Interviewer: The target is the response regulator NasT from Alphaproteobacteria: MALRILVAEHDHVTACDLCDTVAEAGYEVEGPHDGITTTIEACQSLRPDLVILDIALSDGMGHELAQRLLDDNVPVILHSERDAVPDVAARFPRATTLAKPCPPADLLGAVSRVLMPA

The starting design is a 93-residue minibinder: MSAEERFERALRLLERFREQVEGEEGLRLVEAALEVLERGGRSGILAALHYIYLLRGAAQAAGRPLPPGFAEVRRLFRRERWYVQMEEAEAER

A model of the two together, with the target as the first chain:
């Protein structure tokens, strides 16, 4: 049974790239979503094993979404602008934070570490 | 292969792919992708990839199969976009 990754990202090209990268690695993909409402609905419909989340969602609710997912013990990878990474990582120490642009190999490495720790 | 040679290959691939696209919406999106490449060269790769993904979305919304060659176009333009993004990141150092 394939692990399920949800992608929440506001930028269309980035969203499609993320979805394609994880799908090509053999994960099931839910998304892309660009706001908190559709993301939460998708999580309630079928809980993902991991969420890749752009903190800068279209509705401005990225921080709230990250907190709600982490509070619900859903693993989160935050995909953030490079300049924002220190603040985002400090704000959400339980999440993994990656800087944009993220090479596919680095993204998949982070996914593997979160889903299949040592 | 040089950056210009890779770009010319990508452009030719997109031109051939256009011949496989049916319907007003699909043709409009491929023509938009070609136009941004003609105006911007390699700097238009991100915009072209945007239109390529919109074409996939339009086909999915209509319940139609993707035109032949779509996977190759997507793969090549994703790779070229990555090269451009990494070049820009290196230039900012």
């Amino acid at each position: 049974m394939a692990l399920r990754i949800l992608v929440a990202e506001h930028d269309h090209v980035t969203a499609c790239d993320l979805c394609d990268t994880v799908a090509e690695a053999g994960y099931e993909v839910e998304g892309p979503h660009d706001g908190i409402t559709t993301t939460i609905e998708a999580c309630q419909s079928l809980r993902p094993d991991l969420v890749i989340l752009d903190i800068a969602l279209s509705d401005g609710m990225g921080h709230e979404l990250a907190q709600r997912l982490l509070d619900d013990n859903v693993p989160v990878i935050l995909h953030s602008e490079r300049d924002a990474v220190p603040d985002v990582a400090a704000r959400f120490p339980r999440a993994t934070t990656l800087a944009k642009p993220c090479p596919p190999a680095d993204l998949l490495g982070a996914v593997s570490r979160v889903l299949m720790p040592a | 292969m040089s950056a210009e040679e890779r770009f010319e290959r990508a452009l030719r691939l997109l031109e051939r792919f256009r011949e496989q696209v049916e319907g007003e919406e699909g043709l409009r999106l491929v023509e938009a992708a070609l136009e941004v490449l003609e105006r911007g060269g390699r700097s238009g790769i991100l915009a072209a990839l945007h239109y390529i993904y919109l074409l996939r979305g339009a086909a999915q919304a209509a319940g139609r199969p993707l035109p032949p060659g779509f996977a190759e176009v997507r793969r090549l333009f994703r790779r070229e976009r990555w090269y451009v993004q990494m070049e820009e990141a290196e230039a900012e150092r």

What does the site on the target look like?

Designer: Its helices contribute His12, Val13, Thr14, Cys16, Asp17, Asp20, Thr21, Glu24, Arg82 and Pro104, and its loops add Asp11, Pro101, Cys102 and Pro103. Acidic side chains therefore lie alongside small nonpolar patches. All the structures and binding effects here are computer predictions rather than measurements. Each variant is compared with the reference, the best design up to that point, beginning with the starting design.

Interviewer: Is Arg56Lys in the binder likely to harm binding?

Designer: Yes, it is likely harmful. The swap, in helix 3, keeps the positive charge but replaces arginine's broad guanidinium group with a compact amine. Neither design can be placed reliably on the target, so I can only infer that charge alone isn't enough here.

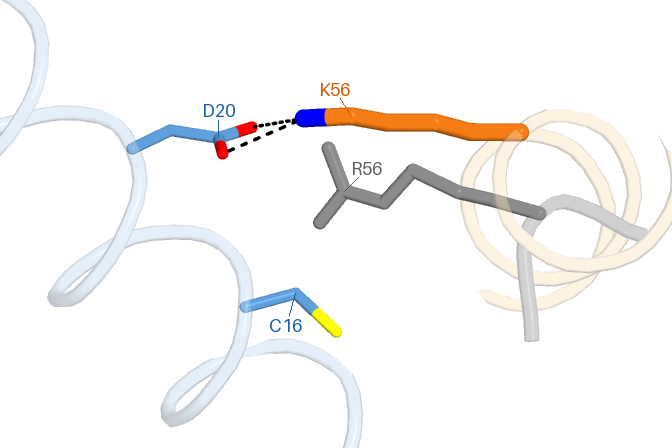
Binder swap Arg56Lys, with the old side chain in gray, the new one in orange, and target Cys16 and Asp20 in blue. In every panel, a dashed line is a polar contact in that particular model; only those that persist from model to model count as bonds in the text.

Interviewer: Does Leu49Met make the binder less effective?

Designer: No, it is predicted to be about equally effective. Methionine is more flexible than leucine but similarly nonpolar and close in size, which may make it a fair substitute in helix 3. The binding arrangement remains uncertain, and the reference keeps leucine.

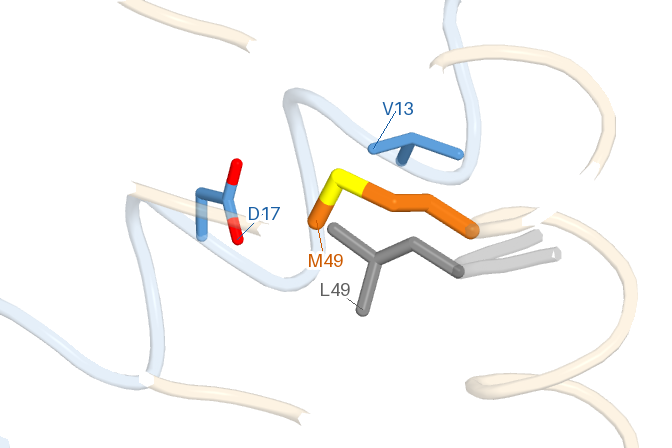
Binder swap Leu49Met, with target Val13 and Asp17.

Interviewer: What do you expect Arg78Tyr to do to target engagement?

Designer: Probably weaken it. This helix 4 position trades a long, positive side chain for a neutral aromatic ring. Losing that charge could matter against an acidic site, though there are no dependable contacts to confirm it.

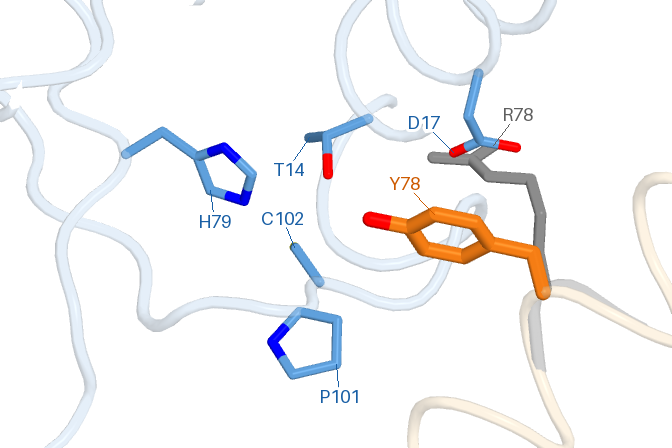
Binder swap Arg78Tyr, with the old binder laid onto the new pose, and target Thr14, Asp17, His79, Pro101 and Cys102.

Interviewer: Is Arg56Met likely to hurt binding?

Designer: Yes, it likely does. Methionine is long but uncharged, and the complex is again unresolved. Since lysine also falls short, binder position 56 may need arginine's particular combination of charge, reach and hydrogen bonding.

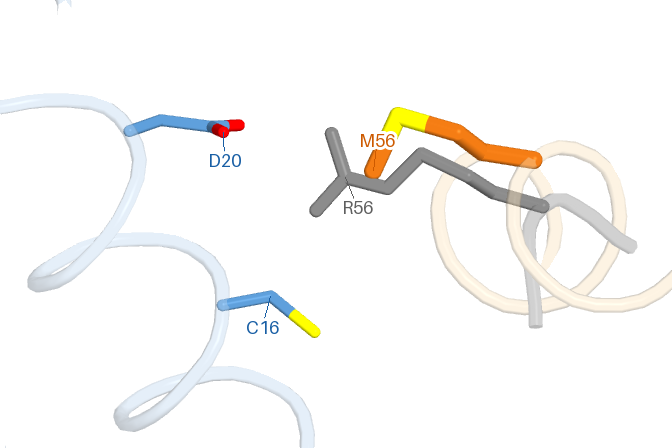
Binder swap Arg56Met, with target Cys16 and Asp20.

Interviewer: Does Tyr53Ile leave the binder less effective?

Designer: Yes, less effective in the prediction. Isoleucine keeps this helix 3 position hydrophobic but has neither the ring nor the hydroxyl. With no trustworthy placement on the target, I can't tell which loss matters.

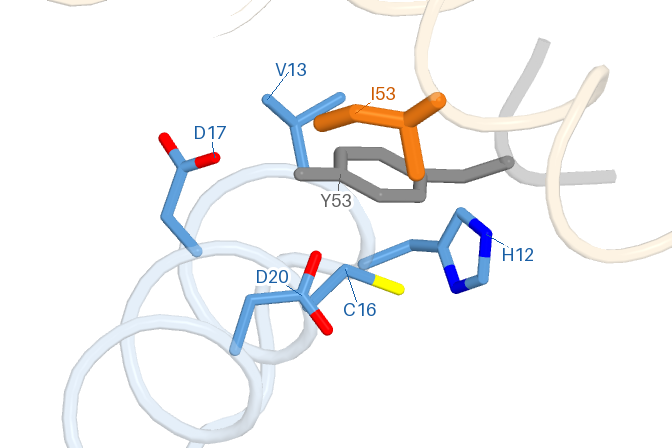
Binder swap Tyr53Ile, with target His12, Val13, Cys16, Asp17 and Asp20.

Interviewer: Predict the consequence of Tyr53Phe for engagement.

Designer: Probably weaker engagement. Phenylalanine preserves the ring and removes only the hydroxyl. That suggests the hydroxyl is useful in this reference, although the modelled complex is too uncertain to identify a partner for it.

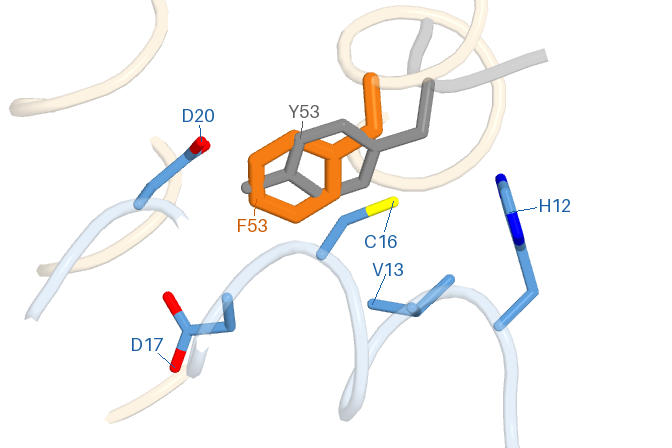
Binder swap Tyr53Phe, with target His12, Val13, Cys16, Asp17 and Asp20.

Interviewer: Is Leu54Phe likely to be harmful to binding?

Designer: Yes, likely harmful. Both side chains are nonpolar, so the larger, stiffer ring may simply fit this part of helix 3 less well. No reliable contacts are available to explain it.

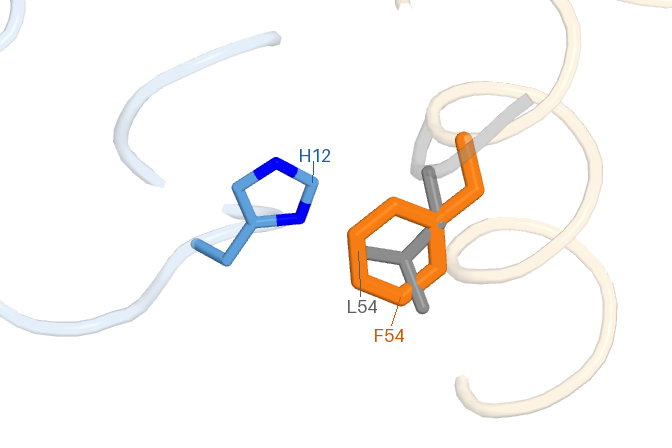
Binder swap Leu54Phe, with target His12.

Interviewer: Does Tyr53His make the design a less effective binder?

Designer: Yes, it is expected to bind less well, and its position on the target stays unclear. Histidine offers a ring that can hydrogen bond, but it is smaller and more polar than tyrosine, so reach or hydrophobic surface may also count.

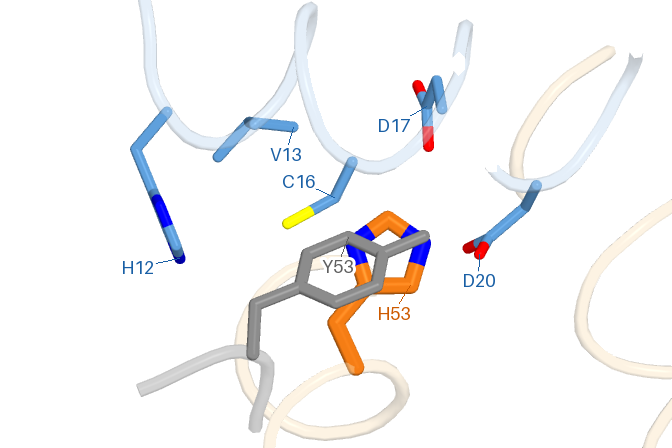
Binder swap Tyr53His, with target His12, Val13, Cys16, Asp17 and Asp20.

Interviewer: How should Leu49Tyr affect engagement?

Designer: It probably weakens it. Binder position 49 tolerates methionine, so tyrosine's bulky ring or polar tip may be the difficulty. That is an inference from chemistry, as neither design docks convincingly.

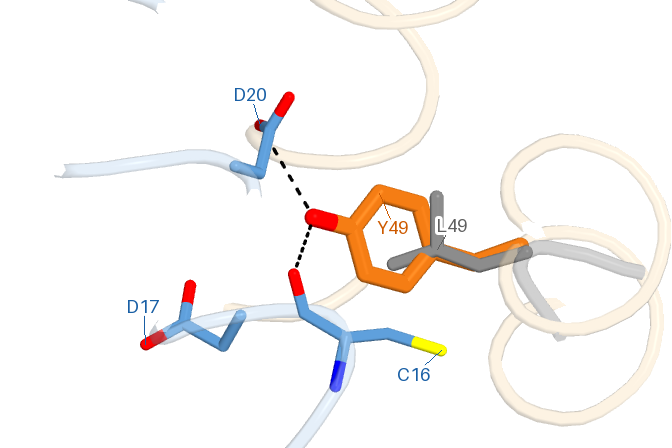
Binder swap Leu49Tyr, with the old binder laid onto the new pose, and target Cys16, Asp17 and Asp20.

Interviewer: Is Tyr53Asn likely to impair binding?

Designer: Yes, it likely does, again without a settled binding arrangement. Asparagine can hydrogen bond but is short and has no ring. With isoleucine, phenylalanine and histidine also worse, binder position 53 seems to favor a large ring and a hydroxyl together. The starting design is still the reference.

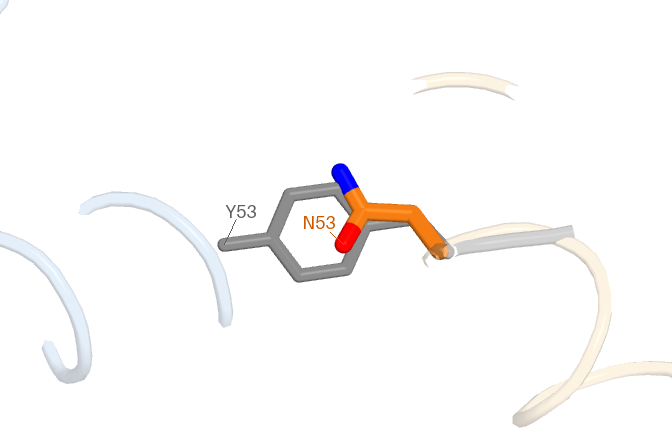
Binder swap Tyr53Asn, with the old binder laid onto the new pose and no target residue near enough to draw.

Interviewer: Does Gly57Glu render the binder less effective?

Designer: No, it is predicted to be far more effective. The glycine version has no clear placement, whereas this variant settles onto the target, with binder Glu57 hydrogen bonding to target His12 and resting against it. A carboxylate is a good acceptor for a histidine NH. Replacing glycine may also steady helix 3, since glycine favors flexibility. This variant becomes the reference.

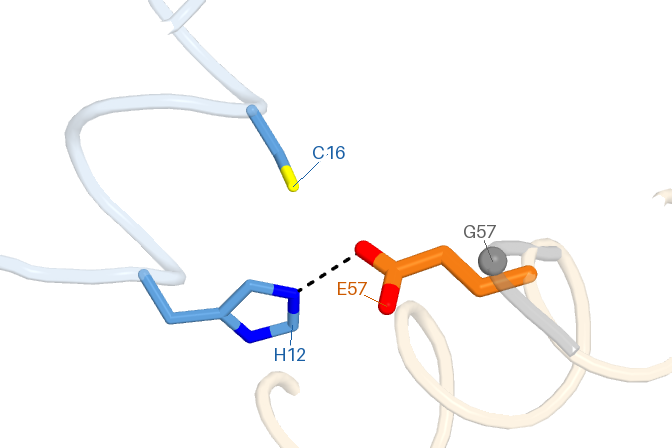
Binder swap Gly57Glu, with target His12 and Cys16.

Interviewer: What is the predicted consequence of Leu46Glu?

Designer: Probably stronger engagement. In helix 3, binder Leu46 lies against target Val13, and glutamate preserves that contact. But it also brings a negative charge near target Asp11, and binder Arg78 loses its hydrogen bond to the backbone of target Asp17. The contacts don't explain the gain. The swap joins Gly57Glu in the reference.

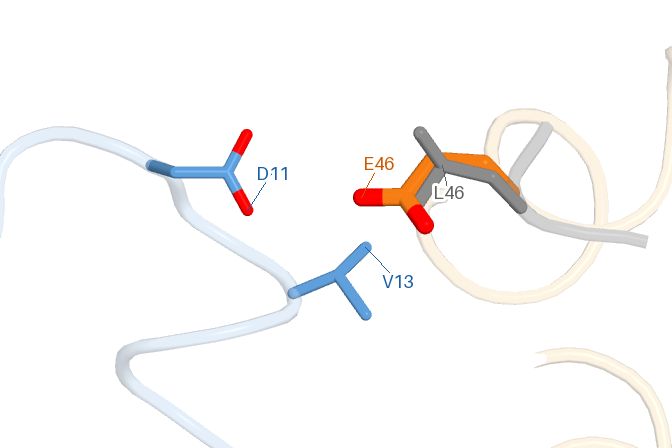
Binder swap Leu46Glu, with target Asp11 and Val13.

Interviewer: Is Glu57Trp likely to harm binding?

Designer: Yes, likely very harmful. The hydrogen bond to target His12 disappears, and tryptophan finds no lasting contact in its place. So merely replacing glycine with something larger seems insufficient at binder position 57, and glutamate's pairing with the histidine probably matters.

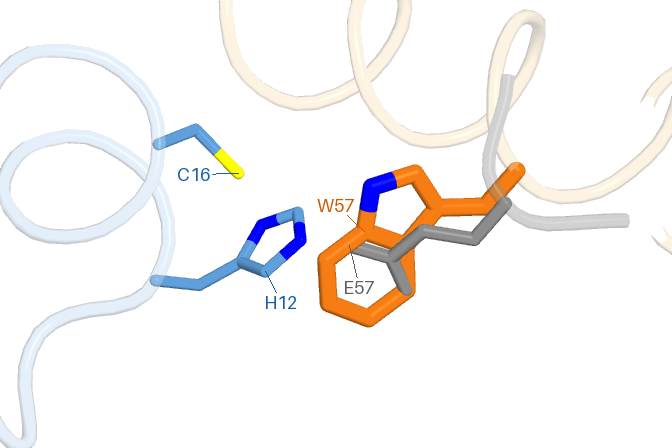
Binder swap Glu57Trp, with target His12 and Cys16.

Interviewer: Does Glu46Asn make the binder less effective?

Designer: No, its computed binding is about the same. Asparagine still touches target Val13, and it replaces the like-charge encounter with target Asp11 with a hydrogen bond. That looks tidier, yet brings no clear benefit. Perhaps this position simply suits a polar residue better than leucine. The reference keeps Glu46.

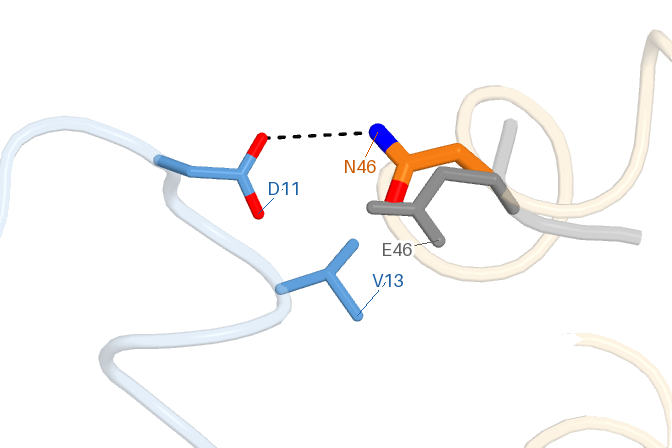
Binder swap Glu46Asn, with target Asp11 and Val13.

Interviewer: Predict what Leu49Phe does to engagement.

Designer: It probably weakens it greatly. Both side chains contact target Val13, but the surrounding interface shifts. Target Asp17 loses its hydrogen bond from binder Tyr53 and its salt bridge with binder Arg81. That tyrosine bonds to target Asp20 instead, while binder His50 meets target Val13 and binder Arg78 meets target Pro104. My inference is that a rigid ring fits poorly here, as tyrosine also suggests, and the new contacts don't compensate.

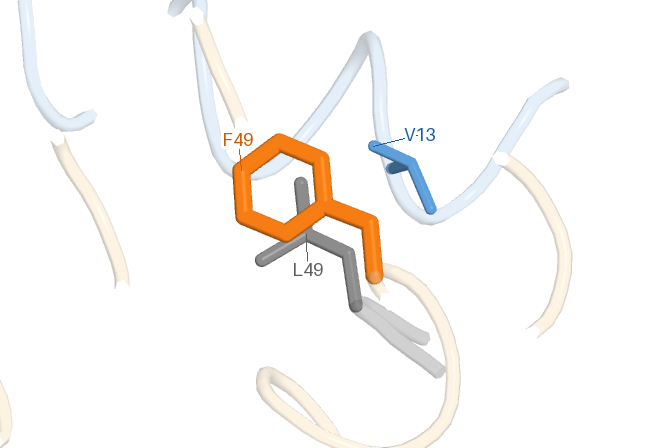
Binder swap Leu49Phe, with target Val13.

Interviewer: Is Leu49Lys likely to hurt binding?

Designer: Yes, likely by a large margin. Leucine sits against target Val13, whereas the lysine variant has no dependable position on the target at all. Burying a charge against valine would be costly. Taken together, the swaps suggest that binder position 49 needs a nonpolar side chain without a ring.

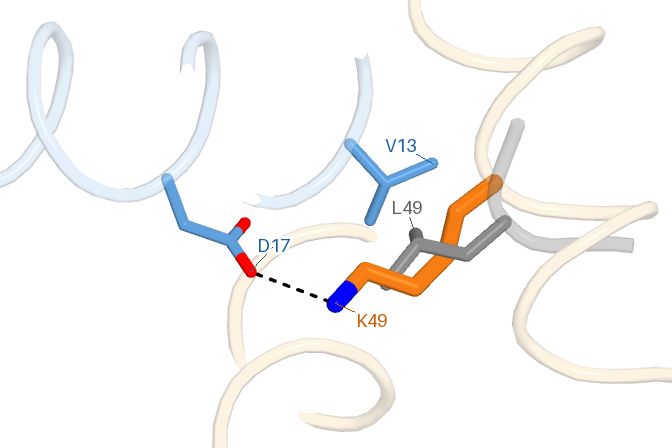
Binder swap Leu49Lys, with target Val13 and Asp17.

Interviewer: Does Arg81Trp leave the binder less effective?

Designer: No, it is predicted to be more effective. From helix 4, binder Arg81 forms salt bridges with target Asp11 and Asp17, hydrogen bonds to Thr14 and touches Val13. Tryptophan gives up those polar links and lies across target Val13, Thr14 and Asp17.

Its neighbors adjust too. Binder Arg78 regains its hydrogen bond to the backbone of target Asp17, and binder Trp82 now leans on that aspartate and hydrogen bonds to it. Binder Tyr53 loses its bond to the same aspartate, and binder Gln85 leaves target Pro101. The broad ring and the rearranged bonds plausibly outweigh the salt bridges, which often contribute little when exposed to water. The swap is carried into the reference.

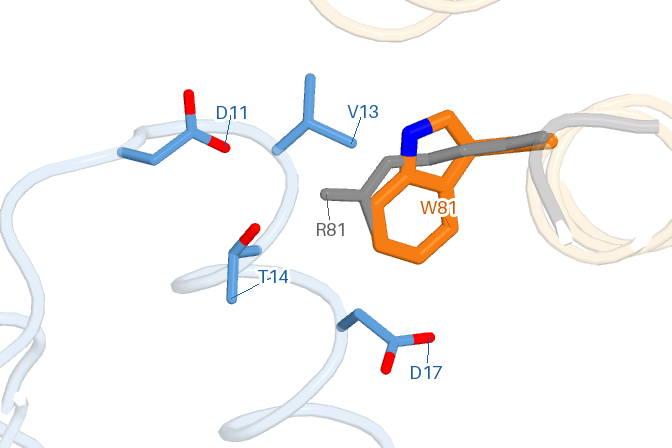
Binder swap Arg81Trp, with target Asp11, Val13, Thr14 and Asp17.

Interviewer: What should Arg78Lys mean for engagement?

Designer: Probably weaker engagement. Binder Arg78 forms salt bridges with target Asp17 and Glu24, and hydrogen bonds to target Thr21 and the Asp17 backbone. Lysine retains only the Asp17 salt bridge, and binder Trp82 also loses its contacts with that aspartate. Arginine's forked end can reach several partners at once, which lysine apparently can't match. The reference keeps arginine.

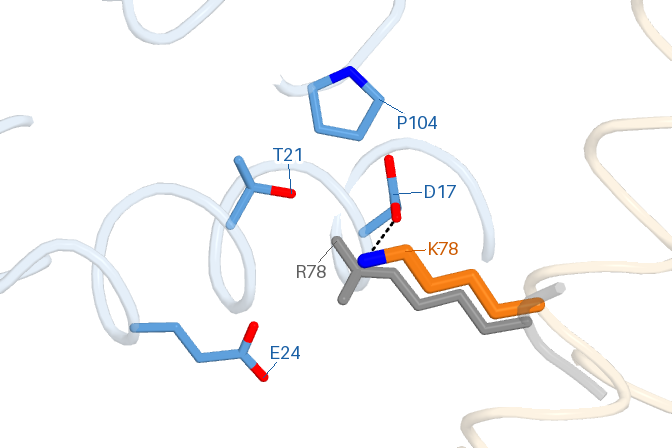
Binder swap Arg78Lys, with target Asp17, Thr21, Glu24 and Pro104.

Interviewer: Is Tyr51Phe likely to be harmful to binding?

Designer: No, likely neutral. Neither residue at this helix 3 position contacts the target consistently, which may be why the hydroxyl is dispensable. Binder Gln85 returns to target Pro101 without a clear benefit, and the reference is unchanged.

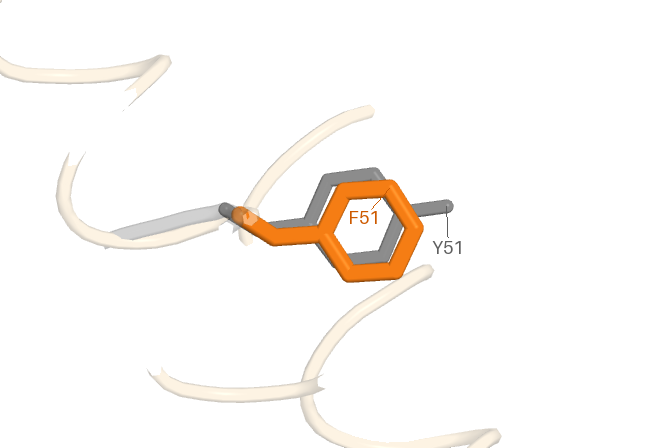
Binder swap Tyr51Phe, with no target residue near enough to draw.

Interviewer: Which design ranks best overall?

Designer: The one carrying Leu46Glu, Gly57Glu and Arg81Trp. Its predicted binding is far better than the starting design's, and its interface is modelled with confidence. Its sequence is: MSAEERFERALRLLERFREQVEGEEGLRLVEAALEVLERGGRSGIEAALHYIYLLREAAQAAGRPLPPGFAEVRRLFRREWWYVQMEEAEAER

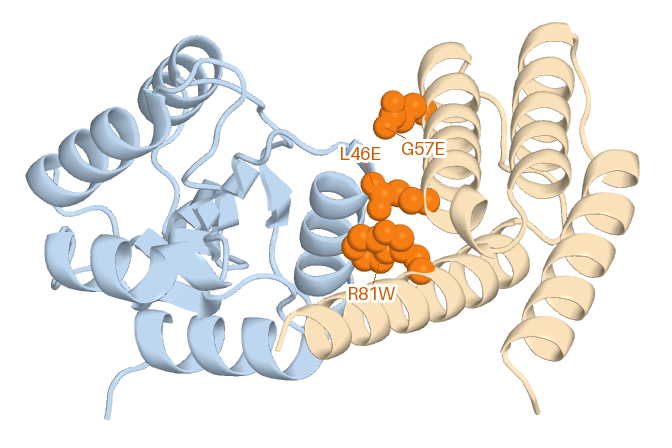
The whole final complex, with the target pale blue, the binder pale orange, and binder side chains Glu46, Glu57 and Trp81 as orange spheres.

Interviewer: So what does this target want from a binder?

Designer: The predictions favor an interface carried by binder helices 3 and 4. On helix 3, they favor glutamate at 57 to hydrogen bond with target His12, which binder His50 and Leu54 also contact. Position 49 suits leucine or methionine, with leucine modelled against target Val13. Position 53 suits tyrosine, lying over target Val13 and Cys16, and position 46 accepts glutamate or asparagine.

On helix 4, they favor tryptophan at 81 to cover target Val13, Thr14 and Asp17. Beside it, binder Trp82 spans target Asp17 and the stretch from Pro101 to Pro104, though no swap tests its contribution. The target's acidic patch is met by arginines: binder Arg56 pairs with Asp20, binder Arg78 with Asp17 and Glu24, and the untested binder Arg74 with Asp20 and Glu24.

In the binder, the predictions argue against aromatic rings or lysine at 49, glycine or tryptophan at 57, phenylalanine at 54, and replacing Tyr53. At 56 and 78 they favor arginine specifically, since even lysine, with the same charge, falls short.